Shaping a minibinder against ribosomal protein L7Ae

A phenylalanine juts from a helix of the target, the 50S ribosomal protein L7Ae from Acidaminococcus. With a nearby leucine and methionine, it forms a hydrophobic patch bordered by lysines.

Target sequence: MKTDEQLYFALGLAQKAGKTASGDMAVSEALKKGMGCYAVLAEDAAPRTVEKVVALCKETHVPFTKRLTAARLGQALGKAPRAAVVLLDKNFMKMMI

Starting binder, with 84 residues and three helices: SDDDDDRKERGLIRLLIYLFEAFDSYARRLRRSPRNRRLRRRLRRVLRAIERALIALARVTRDSSFRRRYRAFARYVRRYRRRQ

Every structure and binding effect described here is a computational prediction, not a measurement. Each candidate is made from, and compared with, the parent, meaning the best design so far. Substitutions are always in the binder.

What do L16Y and R82A do? L16, in helix 1, touches the target's F9 and M95, while R82, in helix 3, has no lasting contact.

Result: Predicted affinity rises, and both are carried forward. Tyrosine keeps leucine's partners and adds target L13. Its larger ring probably covers the patch better, though neither substitution is tested alone.

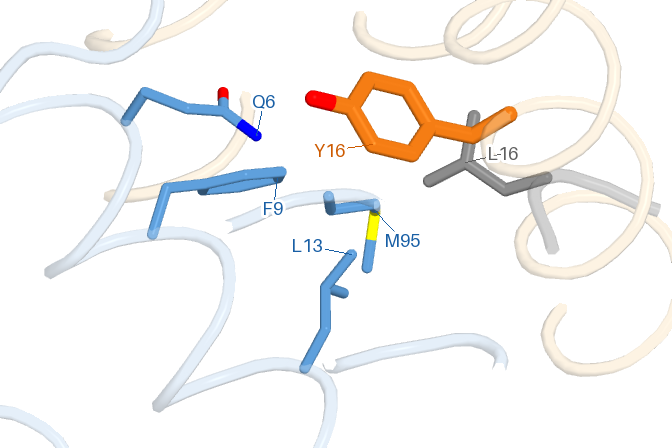
L16Y near target Q6, F9, L13 and M95, with the old side chain gray, the new one orange and target residues blue. In every panel, a dashed line is a polar contact in that particular model; the description keeps to bonds found in a majority of the models.

What about D24N, L54Y, R69S and F73Y? D24 forms a salt bridge with target K2, and L54, in helix 2, meets target F9. In helix 3, R69 lies against target Y8 and A76, and F73 against target E5, Q6 and F9.

Result: The candidate ranks lower. The binder shifts, the salt bridge disappears, and Y54, S69 and Y73 all touch target F9 while binder Y16 leaves it. No single cause stands out.

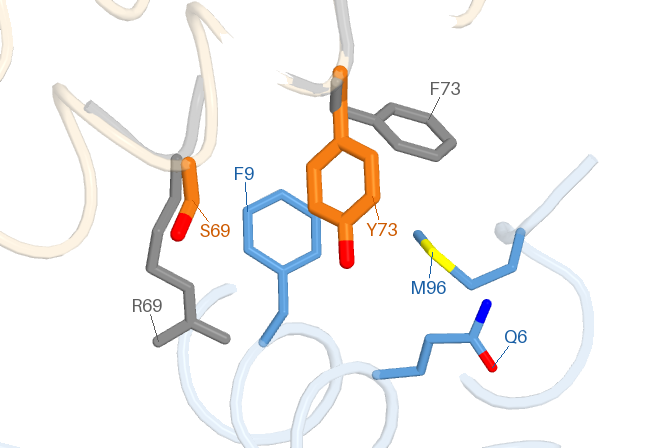
R69S and F73Y near target Q6, F9 and M96, with the old binder laid onto the new pose.

How do Y16F, F20M, Y70F and F73P fare? Binder Y16, Y70 and F73 surround target F9, while F20 spans target M1, K2, Q6 and M95.

Result: Predicted binding is far weaker, and no reliable complex emerges. Proline may disrupt helix 3, but three other interface residues change too.

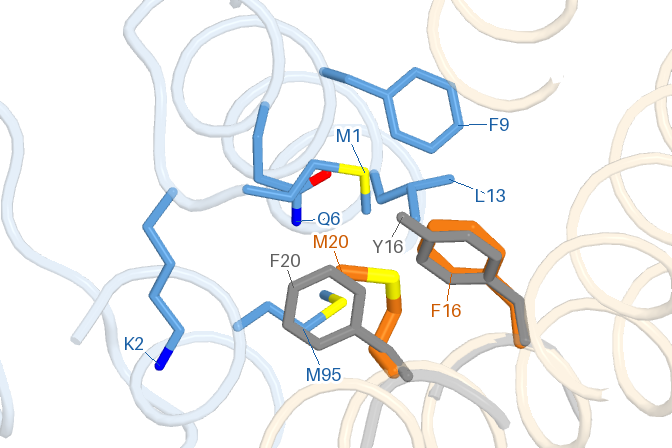
Y16F and F20M on the parent's pose, near target M1, K2, Q6, F9, L13 and M95.

What follows from I17V and R44I? I17 rests on target N91, F92 and M95, whereas R44, in helix 2, has no regular target partner.

Result: The pair is predicted to be harmless, but the parent stays. The smaller valine loses target F92 and keeps N91 and M95, which apparently suffices.

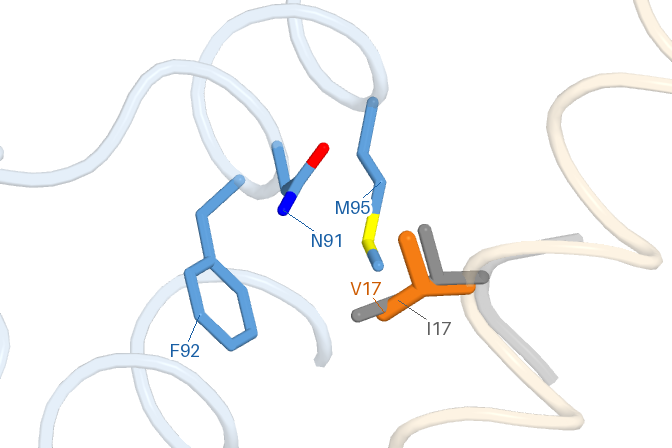
I17V beside target N91, F92 and M95.

What if Y16L is paired with F66H? Y16 covers the hydrophobic patch, and F66, in helix 3, lies over target G12 and K16.

Result: Predicted affinity falls sharply. The binder moves, L16 only grazes target L13 and M95, and H66 misses target G12. Glycine leaves room for a ring, and polar histidine may fill it poorly, though either substitution could be responsible.

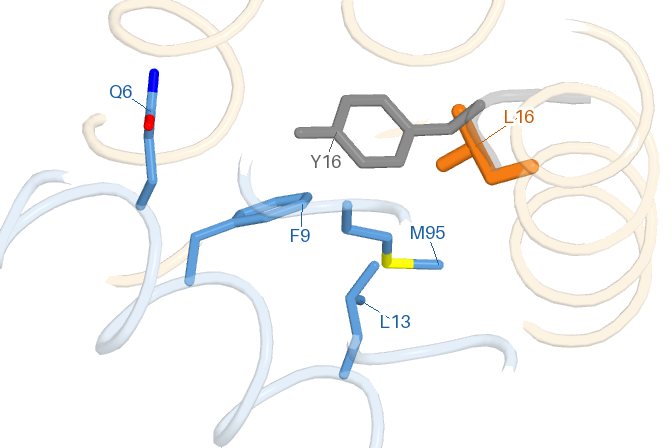
Y16L beside target Q6, F9, L13 and M95.

What does F73L do alone? The existing ring reaches target E5, Q6 and F9.

Result: It is predicted to be very harmful. Leucine touches only target F9, while binder F20 and F23 lose target M1, and F20 also loses target Q6. In this parent, the ring may help seat the target's N-terminal end.

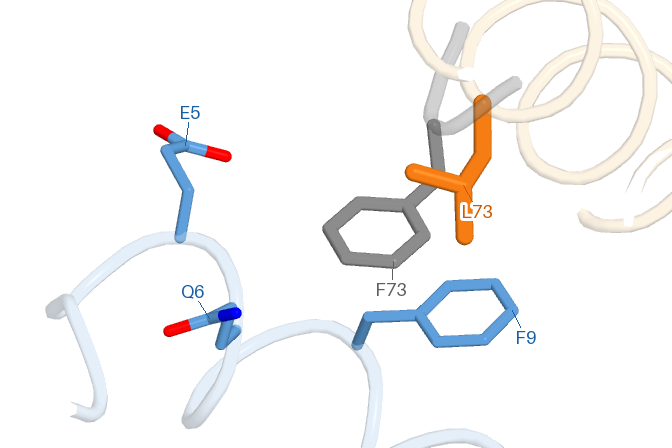
F73L beside target E5, Q6 and F9.

How about F23L with F66L? F23, in helix 1, touches target M1, and F66 covers target G12 and K16.

Result: This candidate ranks far lower. L23 has no stable contact, L66 misses target G12, and binder D63 loses its salt bridge to target K16. Leucine may lack the reach needed at one or both positions.

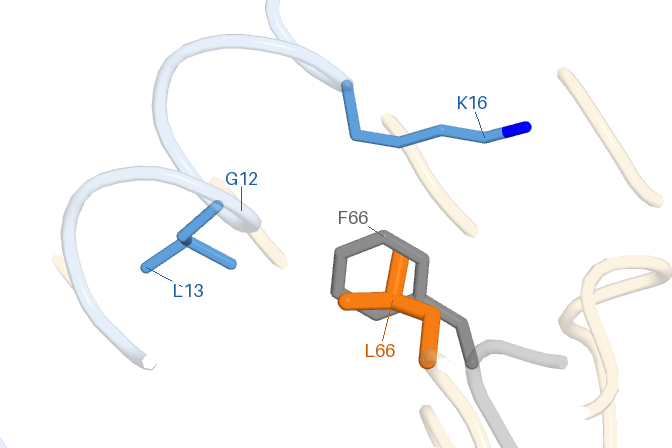
F66L beside target G12, L13 and K16.

What happens with E9Q, I17M, F66L and Y76F? E9 pairs with the charge of target K16, which F66 also touches, and I17 meets target N91, F92 and M95. Binder Y76 contacts target M1 and E5 and hydrogen-bonds to T3.

Result: Together they are predicted to weaken binding greatly. The binder cannot be placed with confidence, perhaps because a charge, a ring and a hydroxyl are removed at once.

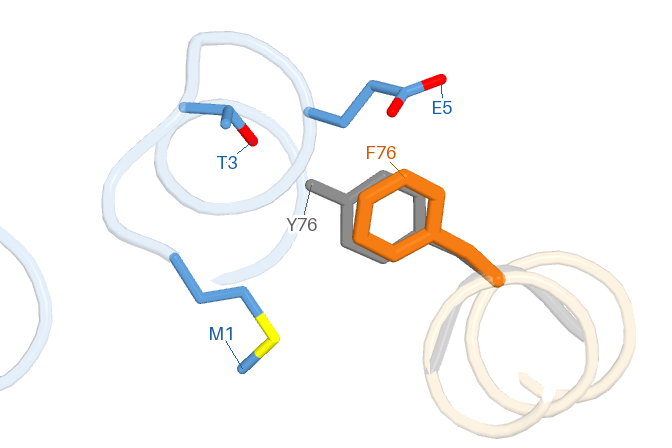
Y76F on the parent's pose, near target M1, T3 and E5.

Where do E9R, I13V, D24L and F66L lead? E9 and D24 form salt bridges with target K16 and K2 respectively, I13 touches target L13, and F66 covers target G12 and K16.

Result: Predicted binding is much weaker, with no dependable arrangement. Arginine might repel target K16, while the smaller residues at 13 and 66 might leave gaps.

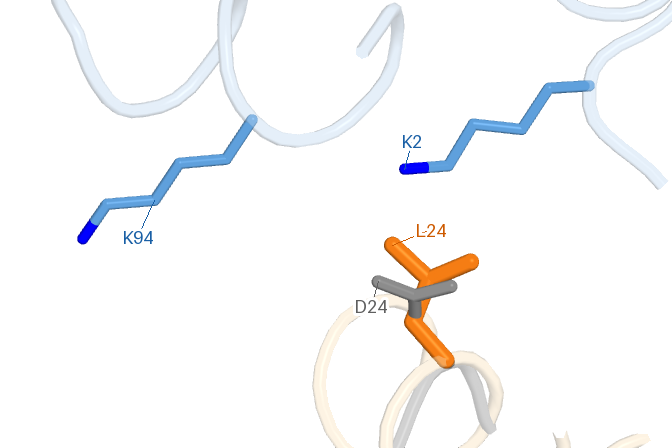
D24L on the parent's pose, near target K2 and K94.

What comes of E21M, L54Q, D63W and F66E? E21 pairs with target K94 and the loop residue D63 with target K16. L54 meets target F9, and F66 target G12 and K16.

Result: Predicted affinity drops steeply, and the binder's placement is uncertain. Putting polar side chains at two hydrophobic contacts is one plausible cause.

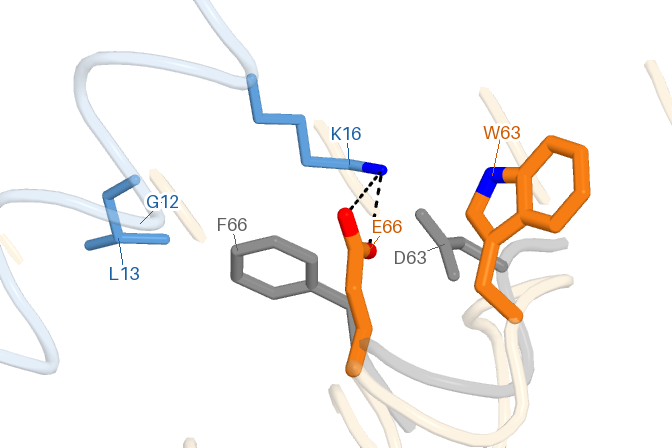
F66E and D63W near target G12, L13 and K16.

How does F73D fare? It replaces the ring lying against target E5, Q6 and F9.

Result: It ranks far lower and yields no trustworthy complex. Aspartate offers target F9 little nonpolar surface and may repel target E5.

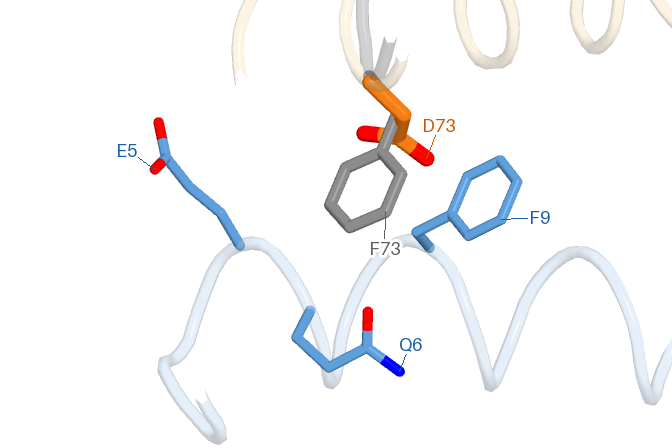
F73D on the parent's pose, near target E5, Q6 and F9.

What do R69K and Y80K change in helix 3? R69 touches target Y8 and hydrogen-bonds to the backbone of target A76, while Y80 meets target M1.

Result: The ranking is about the same, and the parent stays. K69 keeps arginine's contacts and adds a bond to target Q75's backbone. Binder K80, F20 and F23 all lose target M1, suggesting that this contact is dispensable.

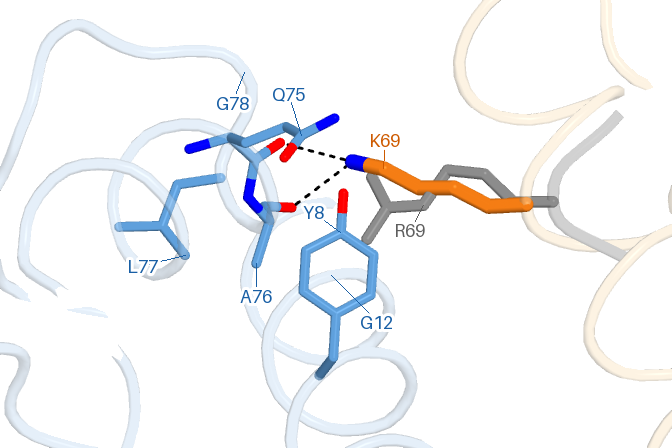
R69K among target Y8, G12, Q75, A76, L77 and G78.

What is the effect of E21N alone? This helix 1 glutamate forms a salt bridge with target K94.

Result: It is predicted to strengthen binding and joins the parent. Asparagine only brushes target N91 and K94, but binder F20 trades target M1 and Q6 for K94, and binder Y76 gains Q6. An exposed salt bridge is often worth little, so the new packing may outweigh it.

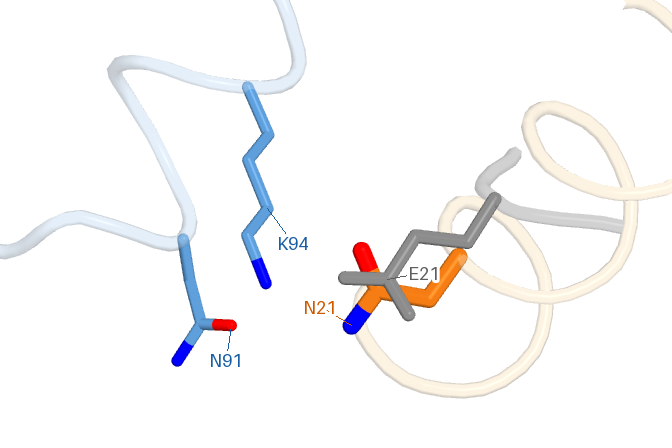
E21N beside target N91 and K94.

And E9D? The helix 1 glutamate lies along target K16 and pairs with its charge.

Result: Predicted affinity is essentially unchanged, and the substitution is not kept. The shorter aspartate hardly reaches target K16, and binder D63 also loses its bridge there, so these charge pairs seem to matter little.

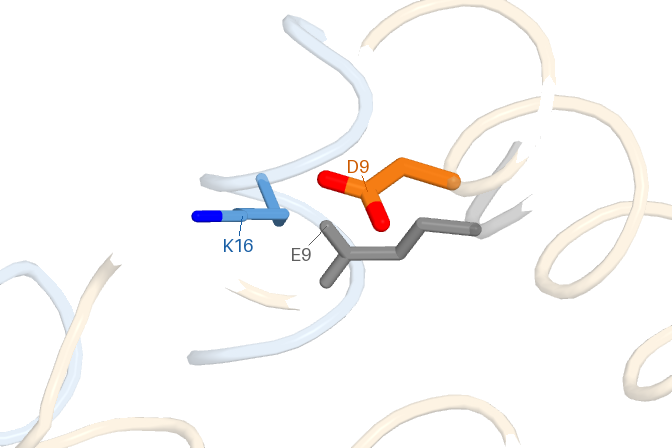
E9D beside target K16.

What do D6A, I17V, R69K and F73L do together? D6, in helix 1, has no lasting contact. I17 meets target N91, F92 and M95, R69 bonds to the backbone of target Y8 and A76, and F73 touches target E5, Q6 and F9.

Result: The combination is predicted to be helpful, and all four are kept. V17 retains isoleucine's partners, and K69 and L73 both touch target F9, which binder Y16 and L54 leave. Binder R10 gains target A17, I13 gains target F92, and N21 bonds to target N91's backbone. This repacking may explain why F73L is now tolerated, but no single substitution can take the credit.

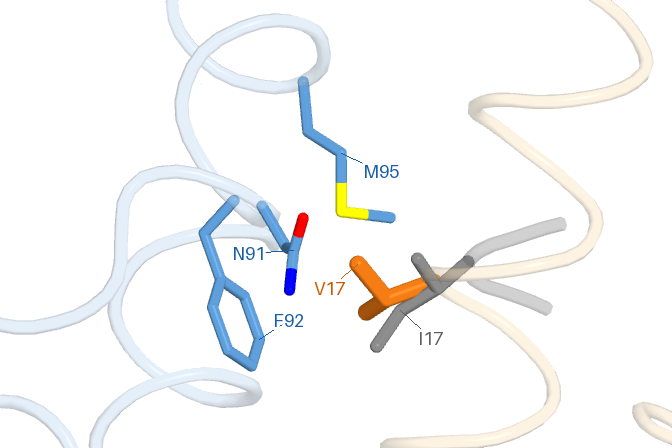
I17V beside target N91, F92 and M95.

What about E9W, R10T, F20W and F66Y? E9 skims target K16, R10 touches target K16 and A17, and F20 meets target K94 and M95. F66 sits among target F9, G12, L13 and K16.

Result: The candidate ranks much lower, with no convincing complex. An added hydroxyl may not fit at the enclosed position 66, or the tryptophans may crowd the interface.

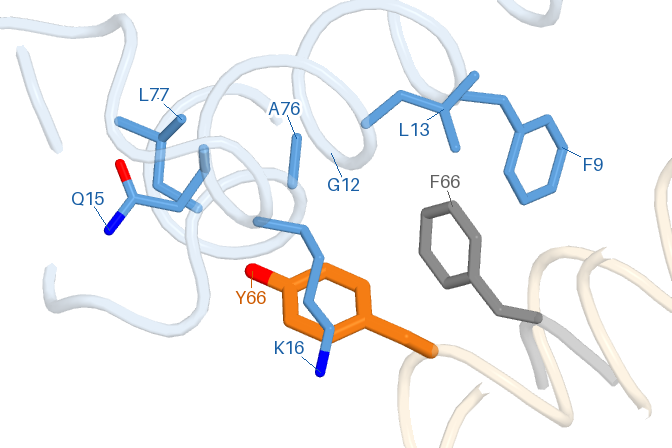
F66Y among target F9, G12, L13, Q15, K16, A76 and L77.

The best design carries D6A, L16Y, I17V, E21N, R69K, F73L and R82A. It ranks far above the start, and its interface is predicted with confidence.

Final sequence: SDDDDARKERGLIRLYVYLFNAFDSYARRLRRSPRNRRLRRRLRRVLRAIERALIALARVTRDSSFRRKYRALARYVRRYRARQ

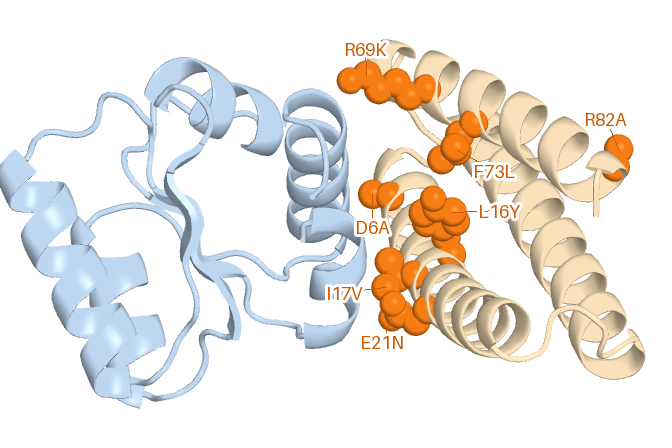
The final complex, with the target pale blue, the binder pale orange and side chains that differ from the start as orange spheres.

The predictions favor a hydrophobic face built from helices 1 and 3. In helix 1, I13, a tyrosine at 16, valine or isoleucine at 17, and F20 together cover target L13, F92 and M95, and asparagine is preferred to glutamate at 21. In helix 3, F66 lies over target G12 and joins K69, Y70 and L73 around target F9. Position 73 favors a nonpolar side chain, with leucine succeeding only alongside other substitutions.

The predictions argue against aspartate at 73, and probably proline too. They also discourage replacing F66: every candidate that does so ranks far lower, although each carries other changes. Salt bridges at the rim appear more negotiable than close packing over the central patch.